# Reading the interface between a minibinder and a cupin

The target is a Cupin 2 conserved barrel domain-containing protein from Actinomycetes, and the binder is an 83-residue minibinder. Every structure and outcome here is computed, and none has been confirmed by experiment.

Target sequence: MPVAYIRLYSDAEGHSRFEDVSPLGRTTGVVESDLRATFSEPMPADWVVFRHVVHEADDSRPHNAPRRQFIIMLKGECEVETSTGEKRRLGPGSVLLTEDTEGLGHITRRIGEGDRLTLLIPLGPEL

Starting binder: MRRPYGLSPEEWRRRNLETKREILRDYYEEARRRGYSFSDNEFLEKVLENPDSYDDEVIDEVARYLEKNVSRKIKIPLGANRI

In silico complex, binder last:
């Protein structure tokens, strides 16, 4: 079963948009073990940050991603809205790649009463 | 033309630009609180101290500079304390 993540990017007019991405396409790795695994292409990453967002924090102002990064929702839920009004609900297991480092940006809204725990994985420049 | 969610593109942009400046101000406060100094780069320090006095192009350039050259060294990710 393919792994999927949501790509959040800016189009040529500066509007933020969603795209669904399946990173596990065909694996090109060397098969040398009996793990029976499928791999994505490796992606260089700079660092890993655990982030806890208290439930009182709700900042619905438009903002850009500060850098290309994966956000992995470990606990809690949120809703991300693009500048065109498209919305995606993210919950535990959701993976978001934020690339809208320019343009109008996006809004993130809290869903429900719980805190959110996320893993942030900043990436290097796209090759 | 109707906006389905109440904010025009111009209002989105205006609010976005406010947020960018808040991020820089928060970054400067946290860096100073941890004892880091920007005194060896007067222009950078002036922008961080009062981002509202500088145009959008300067704000974007400073943000990119911080992310590329500073944040990892002082372990304060730009924008990490925002949603």

The binder's first helix lies along the target's loops. Its Trp12 nestles among target Pro62, Thr82, Ser83, Leu104, His106 and Ile107, while its Asn16, Thr19, Lys20 and Glu22 make polar contacts with the stretch from target Arg61 to Asn64. From the third helix, binder Glu67 and Arg72 pair with target Arg67 and Asp46. The binder's tail loop runs past target Trp47, Arg67 and Asp59.

Each mutant is built on the template, meaning the best design so far, and compared with it.

## 1. R15G + R72K + R82M

Computed against the template, R15G + R72K + R82M is negative for binding. In the template, binder Arg15 rests on target Pro62, and binder Arg72 and Arg82 form salt bridges with target Asp46 and Asp59. Glycine removes a side chain and tends to loosen a helix, lysine keeps the charge, and methionine drops it. The mutant has no reliable pose, so its contacts cannot tell us which replacement matters.

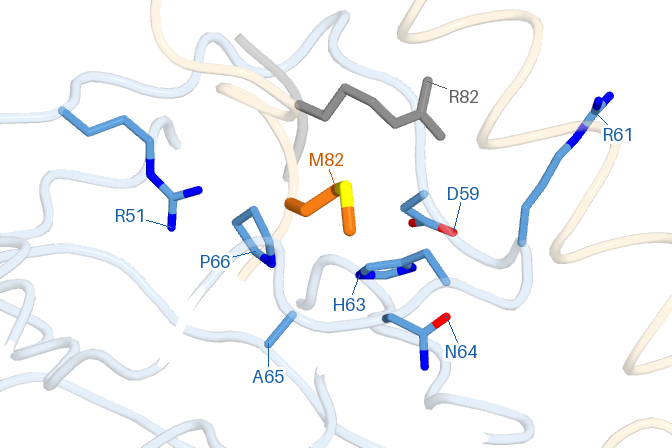
R82M near target Asp59, Arg61 and His63, with the old side chain in gray, the new one in orange and target residues in blue. Here and below, any dashes link polar atoms that lie close in one sampled model; only those that persist from model to model count as bonds in the text.

## 2. R15Y + R72E + I83K

Given R15Y + R72E + I83K, the mutant is expected to fall far short of the template in binding. Tyrosine changes the side chain resting on target Pro62, and lysine adds charge where binder Ile83 only grazes target Ala57 and Asp59. Glutamate at 72 would face target Asp46 with a like charge. That repulsion is a plausible cause, but no dependable pose emerges to support it.

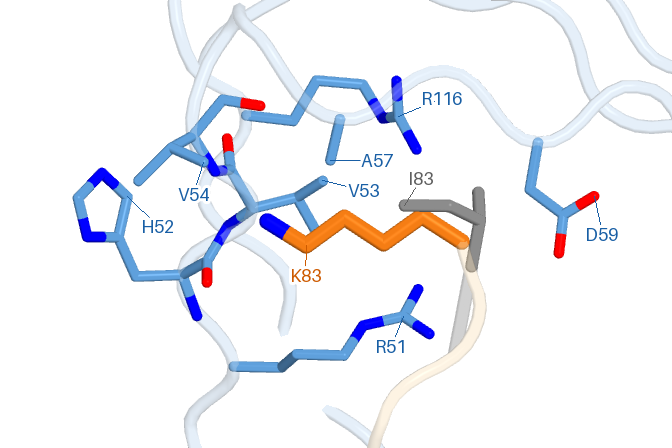
I83K laid onto the template's pose, near target Arg51, Ala57 and Asp59.

## 3. Y5F + K20M + E67N

The Y5F + K20M + E67N mutant is predicted to bind much worse. Binder Tyr5 has no steady contact to lose. Methionine, however, cannot make Lys20's hydrogen bond to target Asn64, and asparagine cannot make Glu67's salt bridge to target Arg67. These losses may contribute, although the mutant's placement is too uncertain to say.

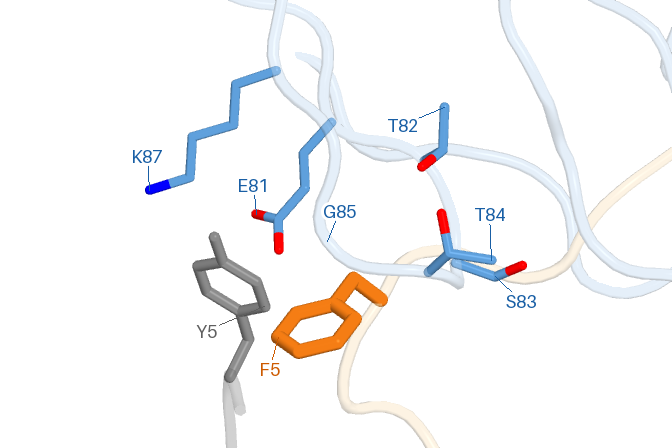
Y5F laid onto the template's pose, near target Glu81, Thr82 and Ser83.

## 4. G6S + E29R + L78I

With G6S + E29R + L78I, the modelled association seems to hold. Binder positions 6 and 29 stay clear of the target. Position 78 hydrogen-bonds to target Arg67 through its backbone, which isoleucine does just as leucine did. Binder Lys20 loses its bond to target Asn64 at no apparent cost. A tie leaves the template unchanged.

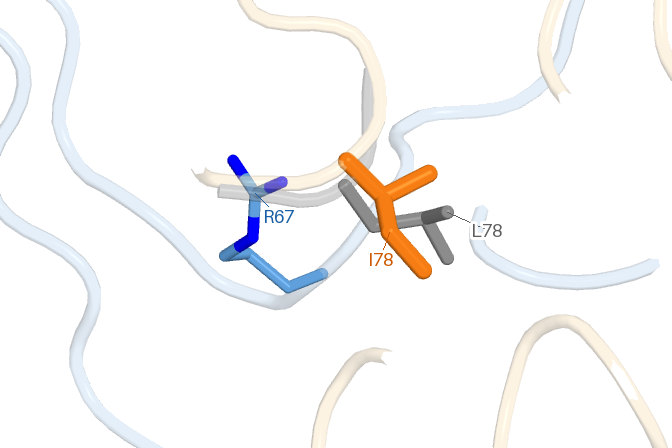
L78I beside target Arg67.

## 5. L78I

Computed alone, L78I is flat for binding. The backbone bond to target Arg67 again survives. Binder Ile83 picks up contacts with target Ile71, Leu96 and His106, a reminder that extra contacts in a model need not bring a predicted gain.

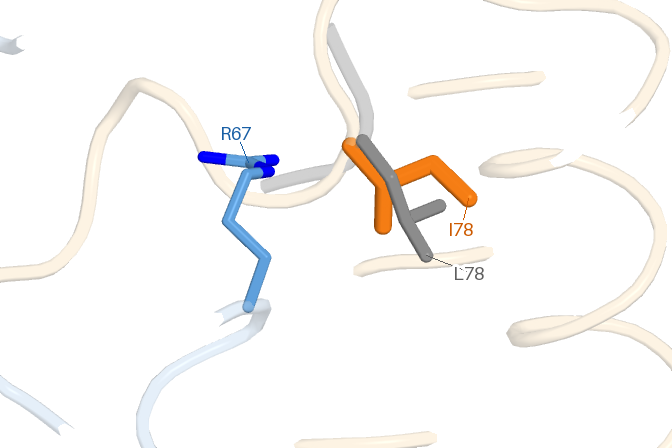
L78I as a single replacement, with target Arg67.

## 6. R15L + R72H + R82N

Given R15L + R72H + R82N, the mutant is expected to bind far less well than the template. The binder gives up the arginine on target Pro62 and the two paired with target Asp46 and Asp59. Histidine and asparagine are shorter and mostly or wholly uncharged, making them poor salt-bridge partners. With no trustworthy pose, the effects cannot be separated.

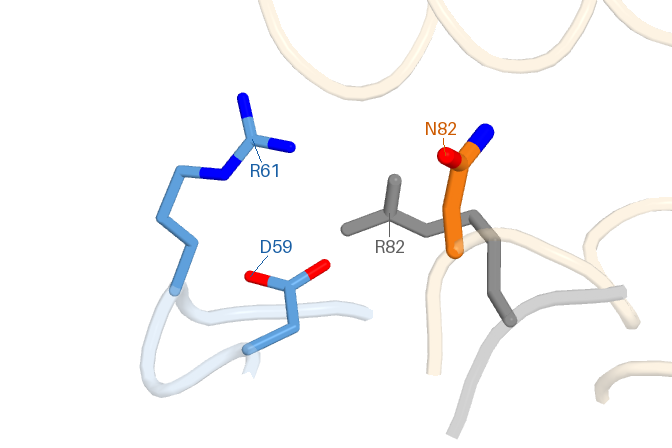
R82N laid onto the template's pose, near target Asp59 and Arg61.

## 7. N16R + S71H + L78R

The N16R + S71H + L78R mutant is predicted to bind much worse. Binder Asn16 sits against target Pro62 and hydrogen-bonds to both Asn64 and the Leu104 backbone, a site that may not accommodate a long arginine. Arg78 would bring positive charge toward target Arg67, and His71 adds bulk where serine skims target Trp47. These remain suspicions, since the mutant finds no convincing pose.

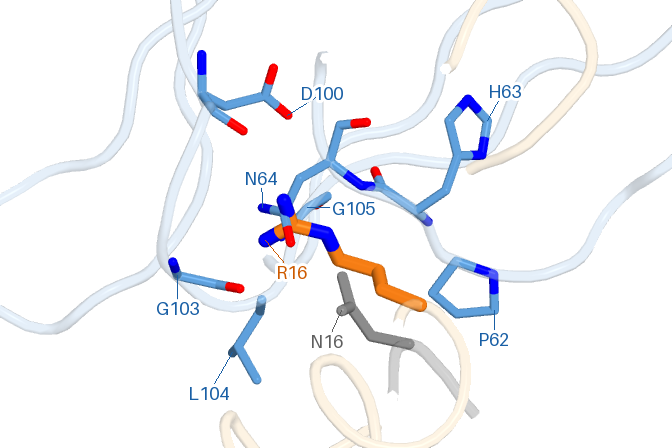
N16R laid onto the template's pose, among target Pro62, His63, Asn64 and Leu104.

## 8. K75R

With K75R, the computed association appears to hold. Both side chains are long and positive, and both only brush target Trp47 from the binder's tail. The starting design remains the template.

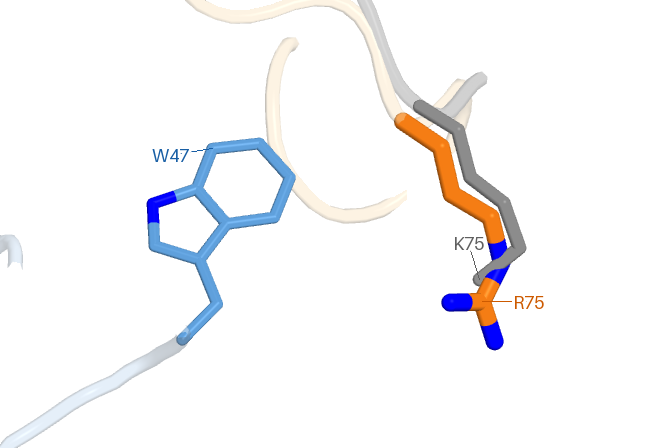
K75R beside target Trp47.

## 9. R82Y

Computed against the template, R82Y is positive for binding. Binder Arg82 pairs with target Asp59 but also sits close to the like charge of target Arg61. Tyrosine gives up the salt bridge, hydrogen-bonds to Arg61 and packs against target His63. A large, neutral side chain probably suits this patch of mixed charge because it fills the space without repulsion.

Nearby, binder Asn81 and Ile83 engage target Arg51, and Ile83 also reaches target Ile71, while the bond from binder Lys20 to target Asn64 lapses. R82Y is carried forward.

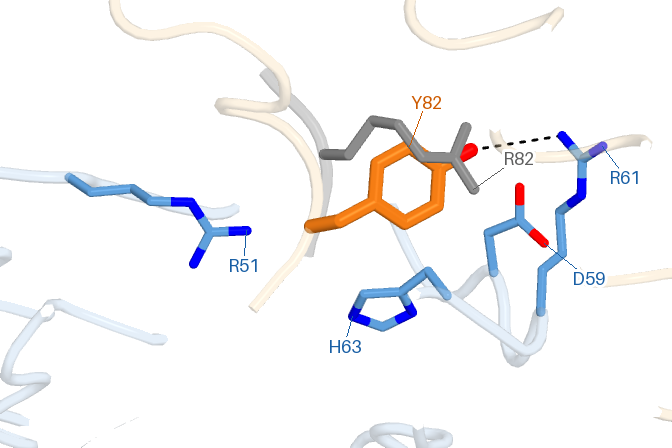
R82Y among target Arg51, Asp59, Arg61 and His63.

## 10. Y5K + I76E + Y82T

Given Y5K + I76E + Y82T, the mutant is expected to fall short of the template. Threonine at 82 loses tyrosine's contacts with target Arg61 and His63 and only grazes Asp59. Binder Glu76 loses isoleucine's light touch on target Trp47, and position 5 stays out of contact. A new salt bridge from binder Arg64 to target Glu102 does not compensate. The result fits a need for reach at 82, without isolating it.

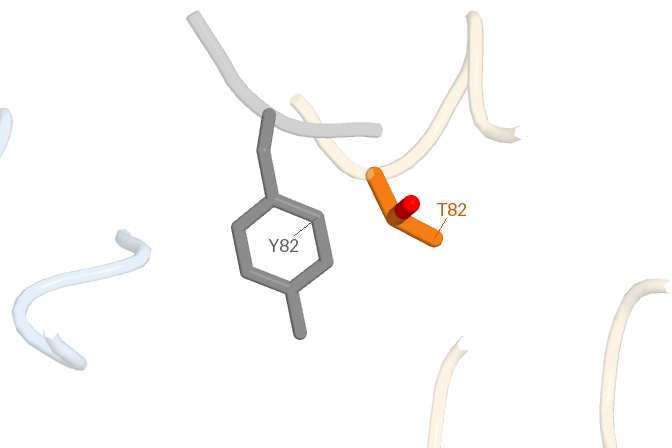
Y82T, with the old binder laid onto the new pose and no target residue close enough to draw.

## 11. N16V

The N16V mutant is predicted to bind worse. Valine packs against target Pro62 and His63, but it cannot make asparagine's hydrogen bonds to target Asn64 and the Leu104 backbone. Binder Trp12 and Arg13 also lose contact with target Thr82 and Leu104, respectively. Because this is a single replacement, the loss belongs to position 16, and the likely reason is that the amide ties two target loops to the binder's helix.

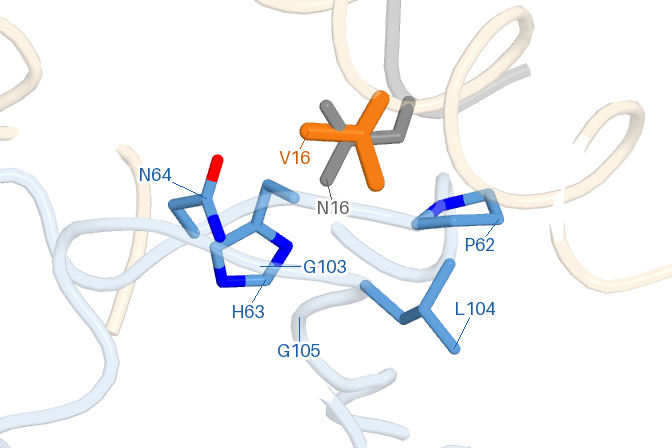
N16V among target Pro62, His63, Asn64 and Leu104.

## 12. W12Y + N16L + L78F

With W12Y + N16L + L78F, the modelled association seems to deteriorate. Binder Tyr12 keeps tryptophan's packing on target Pro62, Ser83, Leu104 and Ile107, loses Thr82 and His106, and hydrogen-bonds to the backbone of Gly105 instead of Leu104. Binder Phe78 retains the backbone bond to target Arg67. Leu16, like valine, offers packing in place of hydrogen bonds, which makes it a reasonable suspect.

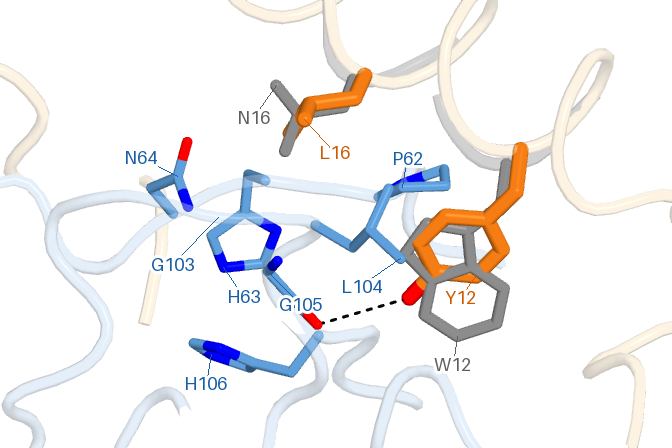
W12Y + N16L near target Pro62, Asn64, Leu104 and Gly105.

## 13. Y5F + R15K + E67A

Computed against the template, Y5F + R15K + E67A is negative for binding. Binder Phe5 makes no steady contact, and Lys15 rests on target Pro62 as arginine did. The clearest change is at binder position 67, where alanine touches target Thr101 but gives up the packing and salt bridge with target Arg67. This is the likeliest cause, though contacts also shift around target Trp47 and Arg51.

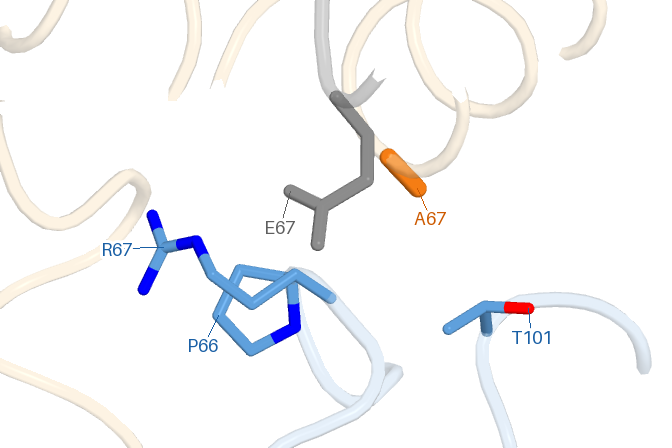
E67A near target Pro66, Arg67 and Thr101, with the old binder laid onto the new pose.

## 14. P4G + T19F + I74V

Given P4G + T19F + I74V, the mutant is expected to surpass the template in binding. Binder positions 4 and 74 have no steady contact before or after. At 19, phenylalanine gives up threonine's hydrogen bond to the target's Pro62 backbone and packs on both Arg61 and His63. An aromatic face suits arginine and histidine side chains, so Phe19 is the probable contributor, though it is not tested alone.

Binder Lys20 regains target Asn64, and the backbone bond to target Arg51 passes from binder Asn81 to Tyr82. All three replacements join the template.

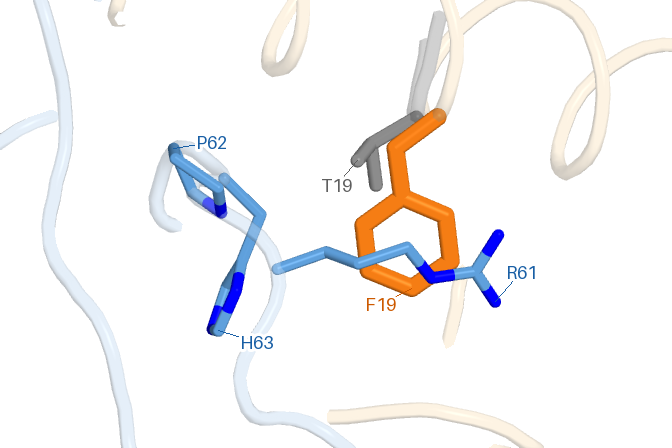
T19F beside target Arg61, Pro62 and His63.

## 15. F19T + A63L + S71E

The F19T + A63L + S71E mutant is predicted to bind worse. Binder Thr19 recovers its bond to the target's Pro62 backbone but no longer covers Arg61, which supports the case for phenylalanine. Binder Leu63 makes no steady contact. Glu71 packs on target Trp47 and pairs with target Arg67, yet binder Glu67 loses its own salt bridge and Pro77 leaves Trp47. The new acid seems to take over existing contacts, so it may share in the decline.

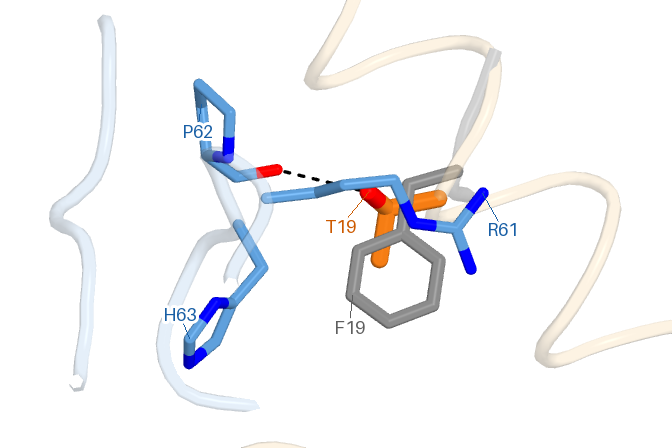
F19T beside target Arg61, Pro62 and His63.

## 16. E42S

With E42S, the computed association seems to hold. This position lies in the binder's second helix, and neither side chain makes steady contact with the target. The template stays as it is.

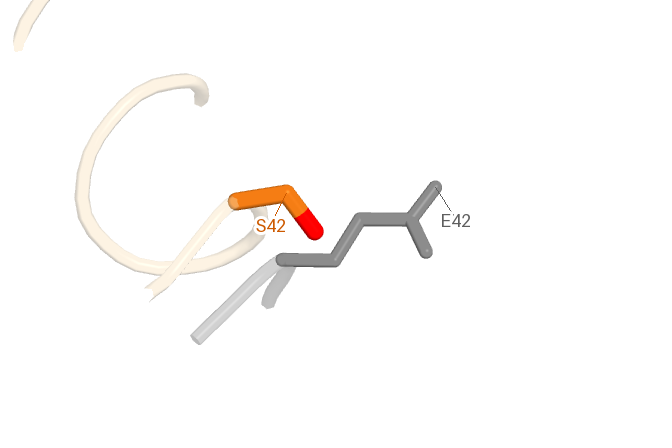
E42S, with no target residue close enough to draw.

## 17. W12Y + I76M + L78Y

Computed against the template, W12Y + I76M + L78Y is positive for binding. Binder Tyr12 packs on target Pro62, Ser83, Leu104 and Ile107, a smaller footprint than tryptophan's, and lacks its bond to the Leu104 backbone. Met76 brushes target Trp47 as isoleucine did. Tyr78 keeps leucine's packing on target Pro66 and its backbone bond to Arg67.

These contacts do not explain the gain, but a closer fit nearby might: binder Asn16 reaches target His63, Ser71 meets Trp47, and Pro77 meets Val49. W12Y also appears in mutant 12, which lacks Asn16, so tyrosine is evidently acceptable here in the right company. All three replacements are carried forward.

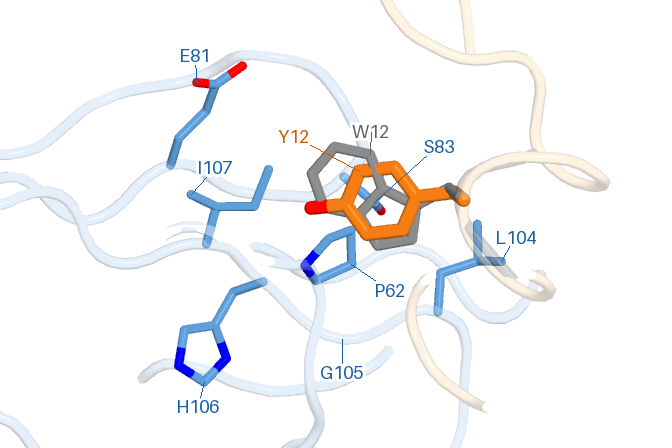
W12Y among target Pro62, Ser83, Leu104 and Ile107.

## 18. E22K + P77E + Y78D

Given E22K + P77E + Y78D, the mutant is expected to fall far short of the template. Binder Lys22 turns a salt bridge with target Arg61 into a meeting of like charges. Binder Glu77 and Asp78 make no steady contacts, abandoning target Trp47, Val49, Pro66 and Arg67, and the whole pose shifts. Both the charge reversal and the placing of acids against a largely nonpolar patch probably contribute.

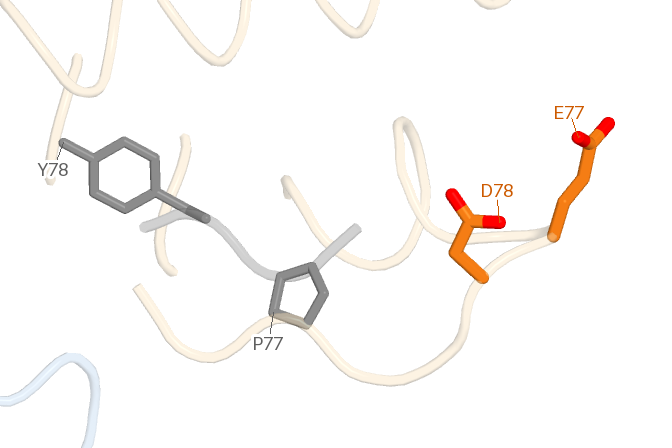
P77E + Y78D, with the old binder laid onto the new pose and no target residue close enough to draw.

## The final design

Mutant 17 is the best overall, carrying P4G + W12Y + T19F + I74V + I76M + L78Y + R82Y. It is predicted to bind far better than the starting design, and its interface is modelled with confidence.

Final binder: MRRGYGLSPEEYRRRNLEFKREILRDYYEEARRRGYSFSDNEFLEKVLENPDSYDDEVIDEVARYLEKNVSRKVKMPYGANYI

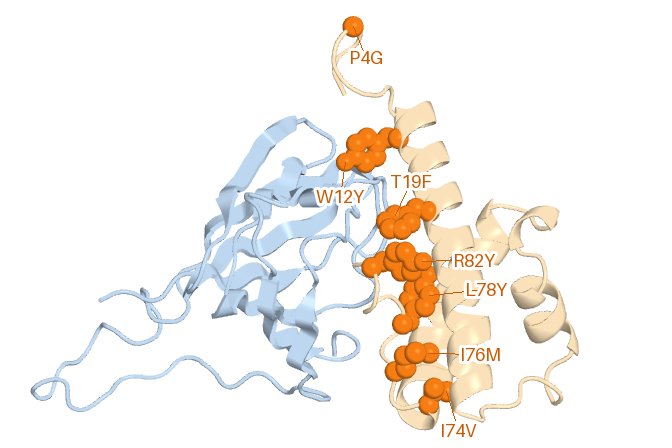
The final complex, with the target in pale blue, the binder in pale orange and the side chains that differ from the start as orange spheres.

## What this target wants from a binder

Along the binder's first helix, the predictions favor an aromatic residue at 12 against target Pro62 and Leu104, asparagine at 16 for target Asn64 and the Leu104 backbone, and phenylalanine at 19 over target Arg61 and His63. They also favor keeping the charge pairs: binder Glu22 with target Arg61, binder Glu67 with target Arg67, and binder Arg72 with target Asp46. Of these positions, only 16 is tested alone.

In the tail, the predictions favor proline at 77 on target Trp47 and Val49, and a bulky, uncharged residue at 78 beside target Pro66, with its backbone bonded to Arg67. Tyrosine at 82 is the one gain traced to a single replacement, although its only steady contact in the final model is a backbone bond to target Arg51.

The changes to avoid, on these predictions, are hydrophobic substitutes for Asn16, removal or reversal of those three charge pairs, and charged residues at 77 and 78. Most of these warnings rest on combined replacements, so they are firmer as a pattern than for any one position.